# A minibinder against a DUF2442 domain-containing protein

The starting design was an 88-residue minibinder that rested two helices and their connecting loop against a DUF2442 domain-containing protein from Lentisphaerota.

Target sequence: MICYLTNAKYLGDYRFLVVFSTGEKAELDLKKQLLSAPGVMGELFKKKPSSVRDFYLDPWPTLAWKCGYDIAPEKLYEIALSQKTHSKKKK

Starting binder: NNAAYERLDYFLKNARFKIYGYENLGIGMLENLKENMKWAFKYLVMQLEINAYGEVAEILRMIERAKTIEDLKRVVDRIDEVLRRLLQ

Predicted starting complex, target first:
Amino acid sequence: MICYLTNAKYLGDYRFLVVFSTGEKAELDLKKQLLSAPGVMGELFKKKPSSVRDFYLDPWPTLAWKCGYDIAPEKLYEIALSQKTHSKKKK
Amino acid sequence: NNAAYERLDYFLKNARFKIYGYENLGIGMLENLKENMKWAFKYLVMQLEINAYGEVAEILRMIERAKTIEDLKRVVDRIDEVLRRLLQ
């Protein structure tokens, strides 16, 4: 199945609720990605955290911002898996 | 099969669209485009069950070494050529 976002909502504090093309829903903490974005994009998110709220879904579709930053939906899916697995603490 | 070619064509369309967009926004976005392409390509390879490890590694190296948008255009063309052949 092709991986992309069908819906997204900003929850504040760099967190997003996304729906993947699989129908799966995930809450993502994107603080690391946004604050480590290359060059002026990362500096913008640091200086003006409120700019994180002004995302849109581009034609991919995925999370995108006017400054040019976007995140591949496949990466978002891996982040979702990693953050769920870490939260559950596999034995 | 038809589903595999549709998956490849979807990847190629999106990759080319993003390259065109970054070309218009300037070279400073190159690192972000490379990161996204690497993730999308790894998933494509996994979903298509490609086991041509040498050619996959070559393509990943090409993405990593790319220094211009023109380099990435060549990478996308290489992916098209290699994966389309392997899916026959």

All structures and binding outcomes here were computed, not measured.

The binder's first helix ran past the target's Ile2 and the loop carrying Pro59 and Trp60, with binder Lys18 forming salt bridges to target Asp58 and Asp70. Its second helix followed the target from Tyr69 to Glu78 and also reached Met1. Each mutant was compared with the baseline, the best design up to that point.

## Arg7→Glu

Binding after Arg7→Glu was predicted to be stronger. In the binder's first helix, Arg7 had lain against target Ile2. Glu7 kept that contact, added one with Met1 and hydrogen-bonded to the Met1 backbone, as binder Tyr43 now did too. A carboxylate may suit the target's amino terminus better than a positive side chain does. This mutant became the baseline.

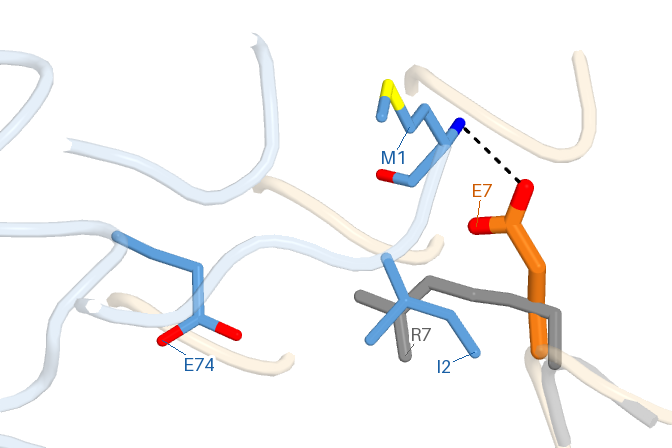
Arg7→Glu near target Met1, Ile2 and Glu74, with the old side chain gray, the new one orange and target residues blue. Dashes in these pictures mark polar contacts in a single prediction; the description keeps to bonds found in a majority of the models.

## Asn14→Lys, Met29→Val, Ala40→Leu

With these changes introduced, the model gave much looser binding. Binder Asn14 had leaned on target Trp60, the loop residue Met29 had touched Met41, and Ala40 had only grazed Glu74. Valine shortens the loop's reach and leucine adds bulk, but without a reliable model of the complex no single change could be blamed. The baseline stood.

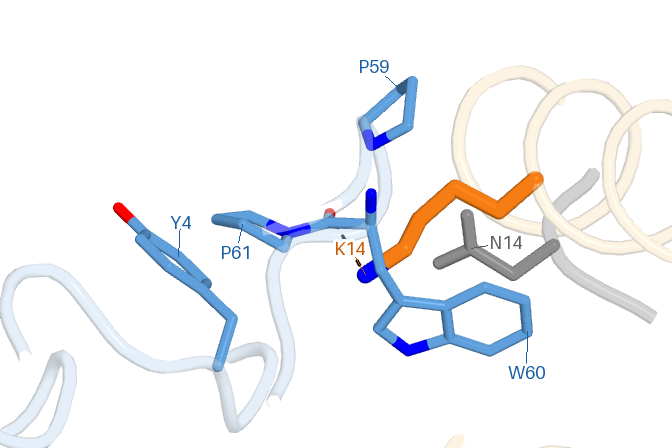
Asn14→Lys near target Tyr4, Pro59, Trp60 and Pro61.

## Lys18→Tyr

The predicted effect of Lys18→Tyr was strongly unfavorable. Lys18, in the binder's first helix, had bridged target Asp58 and Asp70 while resting on Trp60. The mutant could not be placed with confidence and was dropped. Neutral tyrosine cannot form those salt bridges, so the acidic pair probably needs a positive partner.

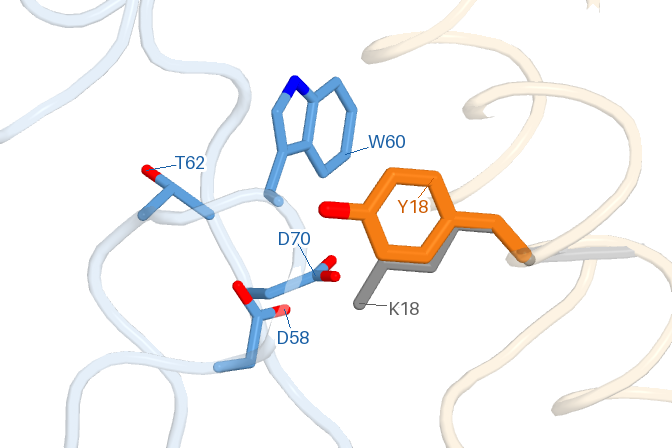
Lys18→Tyr laid onto the baseline pose, near target Asp58, Trp60, Thr62 and Asp70.

## Asn14→His, Asn32→Gly, Gln47→Met

This combination greatly weakened predicted affinity and was discarded. Binder Asn14 had contacted target Trp60, Asn32 had lain on Tyr69 and hydrogen-bonded to Asp70, and Gln47 had bonded to the Met1 backbone. No dependable pose emerged. Glycine removes the bonding side chain and tends to destabilize helices, making it a plausible but unproven cause.

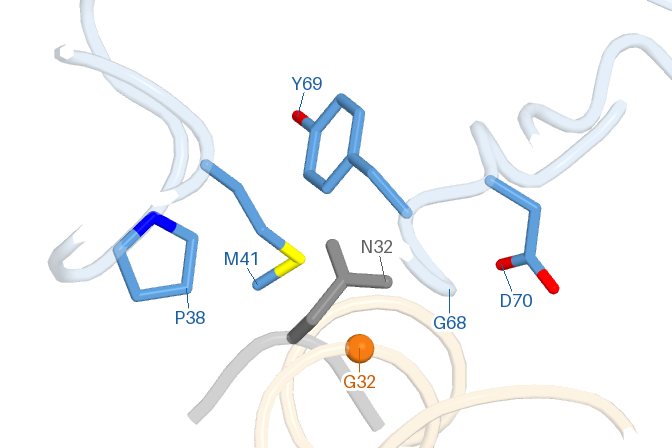
Asn32→Gly near target Pro38, Met41, Gly68, Tyr69 and Asp70.

## Glu35→Asp, Trp39→Phe, Gln47→Ile

Binding after these changes to the binder's second helix was predicted to be much stronger. Asp35 kept the salt bridge to target Lys75, and Phe39 covered Lys75 and Glu78 as tryptophan had. Ile47 gave up glutamine's hydrogen bond and scarcely reached Met1. Elsewhere, binder Asn36 gained contact with Trp60 but lost its bond to the Asp70 backbone, and Glu7 let go of Met1.

The smaller side chains at 35 and 39 may have seated the helix better, though the contacts do not explain so large a gain. All three changes entered the baseline.

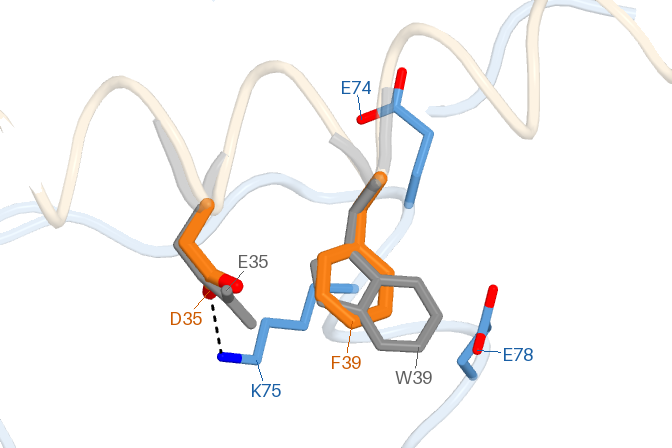
Trp39→Phe and Glu35→Asp near target Glu74, Lys75 and Glu78.

## Met29→Trp, Asn32→His, Phe39→Leu

Introducing this set gave far looser predicted binding. Binder Met29 had fitted against target Pro38, Gly39 and Met41, Asn32 had bonded to Asp70, and Phe39 had covered Lys75 and Glu78. Rigid rings might crowd the first two sites, while leucine lacks the flat face of phenylalanine. The mutant's position was uncertain, and it was set aside.

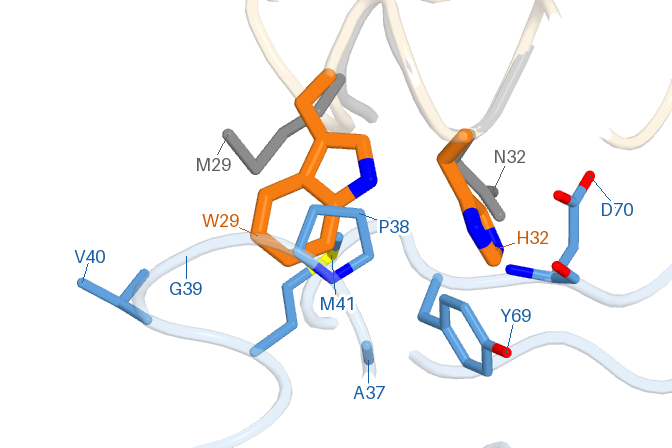
Asn32→His and Met29→Trp laid onto the baseline pose, near target Pro38, Gly39, Met41, Tyr69 and Asp70.

## Glu7→Tyr, Glu31→Leu, Phe39→Met

The computed effect of these changes was strongly unfavorable. Binder Glu7 had touched target Ile2, and Glu31 had just brushed Pro38. The mutant removed both negative charges along with the ring over Lys75 and Glu78. Any of these losses could have mattered, and no trustworthy pose was available to separate them. The baseline was kept.

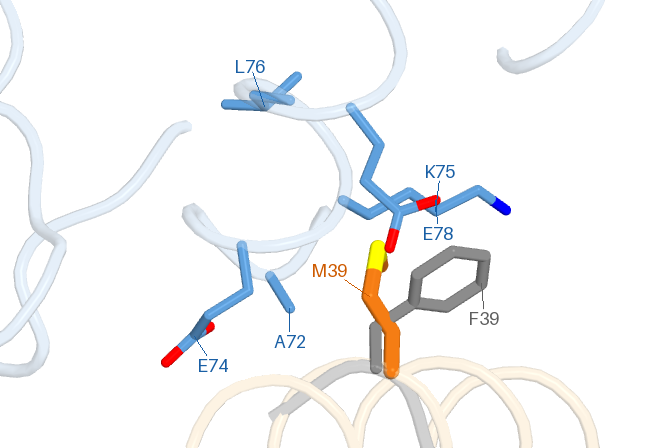
Phe39→Met laid onto the baseline pose, near target Ala72, Glu74, Lys75 and Glu78.

## Asp35→Lys, Phe39→Ile, Ile47→Arg

These changes sharply weakened modelled affinity and were not retained. Lys35 replaced the binder's salt-bridge partner for target Lys75 with a like charge, which probably repelled it. Ile39 removed the neighboring ring, and Arg47 replaced a residue hardly in contact with Met1. The new contacts could not be modelled reliably.

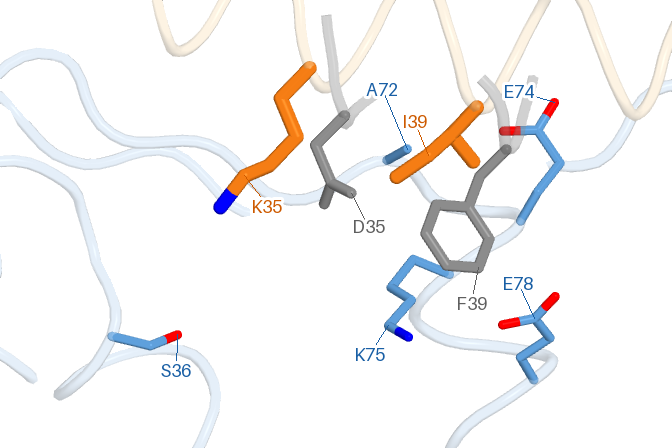
Phe39→Ile and Asp35→Lys near target Ala72, Glu74, Lys75 and Glu78.

## Asn14→Trp, Lys18→Tyr, Tyr43→Thr

Binding after this combination was predicted to be far weaker. Trp14 added bulk where the binder met target Trp60, and Thr43 shortened a side chain that had reached Met1, Cys3 and Glu74. The mutant had no settled pose and was dropped. Losing the Lys18 salt bridges may have been enough, so little could be learned about the other changes.

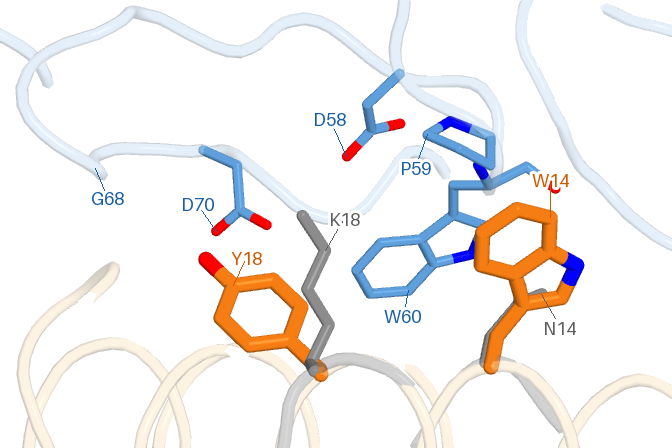
Lys18→Tyr and Asn14→Trp laid onto the baseline pose, near target Asp58, Pro59, Trp60 and Asp70.

## Tyr10→Ile, Asn14→Ile, Lys18→Tyr

When these changes were introduced, predicted binding became much looser. Binder Tyr10 had contacted target Ile2 and Trp60 and hydrogen-bonded to the Trp60 backbone, a bond isoleucine's side chain cannot make. Ile14 put a branched hydrocarbon beside Trp60, and the charge at 18 was again gone. The placement was unreliable, and the baseline remained.

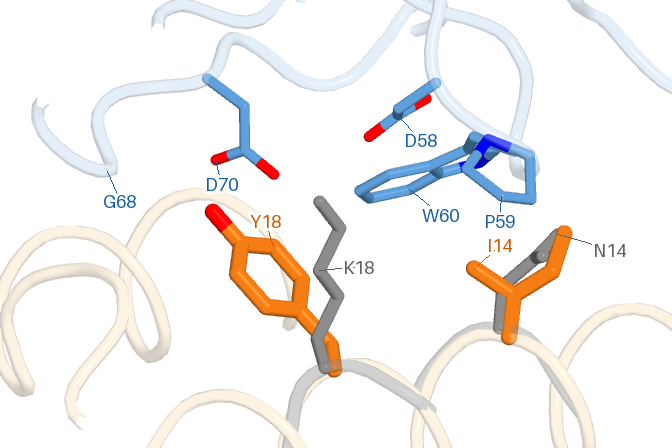
Lys18→Tyr and Asn14→Ile laid onto the baseline pose, near target Asp58, Pro59, Trp60 and Asp70.

## Lys18→Tyr

Made alone on this baseline, Lys18→Tyr had a strongly unfavorable predicted effect. The mutant lacked a credible pose and was discarded. The altered second helix apparently could not compensate for losing the lysine between target Asp58 and Asp70.

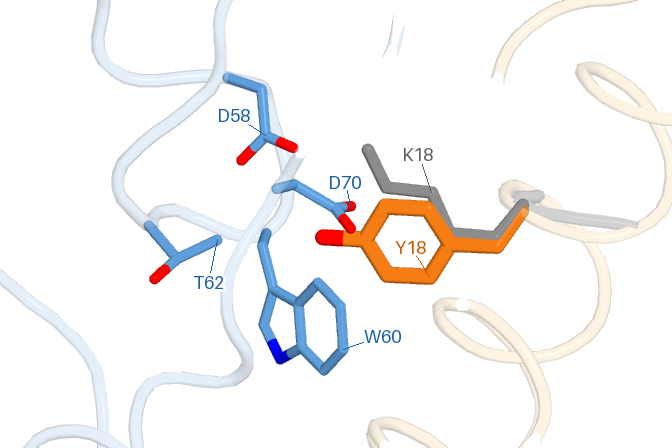
Lys18→Tyr laid onto the baseline pose, beside target Asp58, Trp60, Thr62 and Asp70.

## Asn14→Arg, Tyr43→Arg, Ile47→Arg

The three arginines improved predicted affinity. Binder Arg14 kept the contact with target Trp60 and added a salt bridge to Glu74. Arg43 stayed against Cys3 and Glu74 but lost tyrosine's bond to the Met1 backbone, while Arg47 reached Met1 and bonded to that backbone, as Glu7 did once more. Binder Lys13 and Phe17 gained contact with Trp60, Lys18 and Asn36 lost it, and Phe17 left Pro59.

Arginine's long stem can pack while its tip binds polar groups, which plausibly suited this acidic surface. No change could be credited alone, and Arg47 had also appeared in a mutant that fared poorly. All three were carried forward.

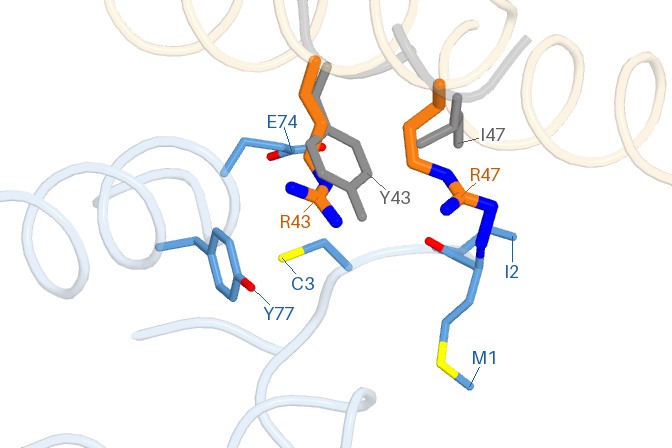
Tyr43→Arg and Ile47→Arg near target Met1, Ile2, Cys3, Glu74 and Tyr77.

## Ile27→Tyr, Asn32→Tyr, Asn36→Ile

Binding after these changes was computed to be much weaker. Binder Ile27 had only skimmed target Gly68, but Asn32 had bonded to the Asp70 backbone, and Asn36 to Asp70 and Ala72. Small amides suit exposed backbone, and their replacements probably broke this network, although no firm pose confirmed it. The baseline was unchanged.

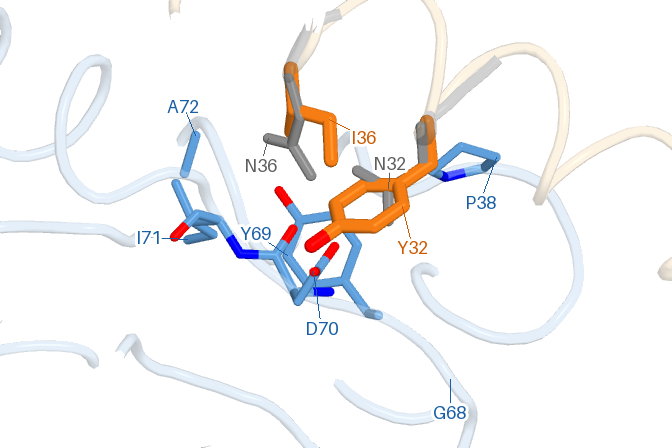
Asn36→Ile and Asn32→Tyr laid onto the baseline pose, near target Tyr69, Asp70, Ile71 and Ala72.

## Lys18→Tyr

Introducing Lys18→Tyr into the arginine-bearing baseline gave far looser predicted binding, with no convincing pose, and the lysine was kept. Here Lys18 had contacted only target Asp58 and Asp70, which suggested that its value lay in the salt bridges more than in packing against Trp60.

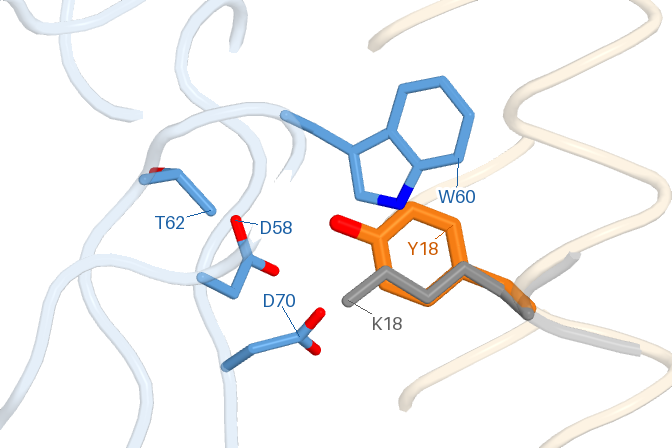
Lys18→Tyr laid onto the baseline pose, with target Asp58, Trp60, Thr62 and Asp70 drawn.

## Arg14→Lys, Ile27→Tyr, Phe39→His

The modelled effect of this set was strongly unfavorable. Lys14 kept the charge but lost the flat tip of the arginine that had spanned target Trp60 and Glu74. Tyr27 enlarged the binder's loop near Gly68, and His39 put a smaller, polar ring over Glu74, Lys75 and Glu78. With the pose uncertain, the cause stayed open, and the mutant was dropped.

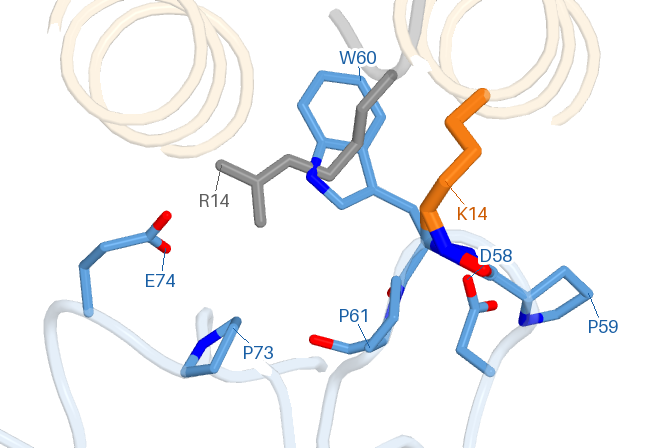
Arg14→Lys near target Asp58, Pro59, Trp60, Pro73 and Glu74.

## Glu6→Ala, Phe17→Leu, Arg47→His

These changes greatly weakened predicted affinity and were not kept. Binder Glu6 had been marginal at target Ile2, whereas Phe17 had rested on Trp60 and Arg47 had bonded to Met1. The shorter replacements may have fallen short of those partners, but the complex could not be modelled confidently.

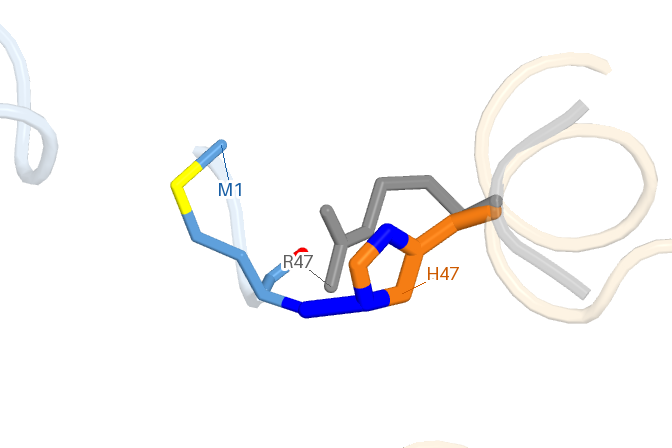
Arg47→His near target Met1.

## The final design

The best design carried Arg7→Glu, Asn14→Arg, Glu35→Asp, Trp39→Phe, Tyr43→Arg and Gln47→Arg. It was predicted to bind far better than the start, with a confidently modelled interface.

Final binder: NNAAYEELDYFLKRARFKIYGYENLGIGMLENLKDNMKFAFKRLVMRLEINAYGEVAEILRMIERAKTIEDLKRVVDRIDEVLRRLLQ

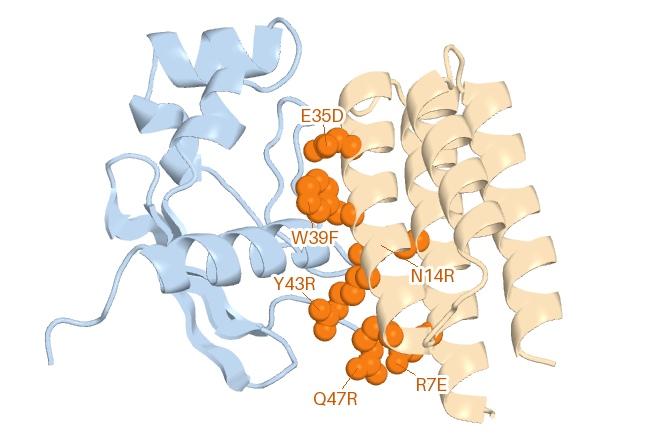
The final complex, with the target pale blue, the binder pale orange and side chains that differ from the start as orange spheres.

## What this target wants

The predictions favored charges matched to the target. The clearest case was binder Lys18 between target Asp58 and Asp70, supported by single changes on three baselines. Glu7 near the target's amino terminus also helped on its own.

The remaining preferences came from combined changes and were less certain. They favored an acid at binder position 35 facing Lys75, arginines at 14 and 43 beside Glu74, and another at 47 reaching Met1. Binder Asn32 and Asn36 supplied small amides for the target backbone at Asp70 and Ala72. For packing, the models favored Tyr10 and Phe17 around target Trp60, flexible Met29 against Pro38, Gly39 and Met41, and Phe39 over Lys75 and Glu78.

The predictions argued most firmly against tyrosine at binder position 18. More tentatively, they disfavored a positive charge at 35, replacing either asparagine, and an aliphatic residue or histidine at 39.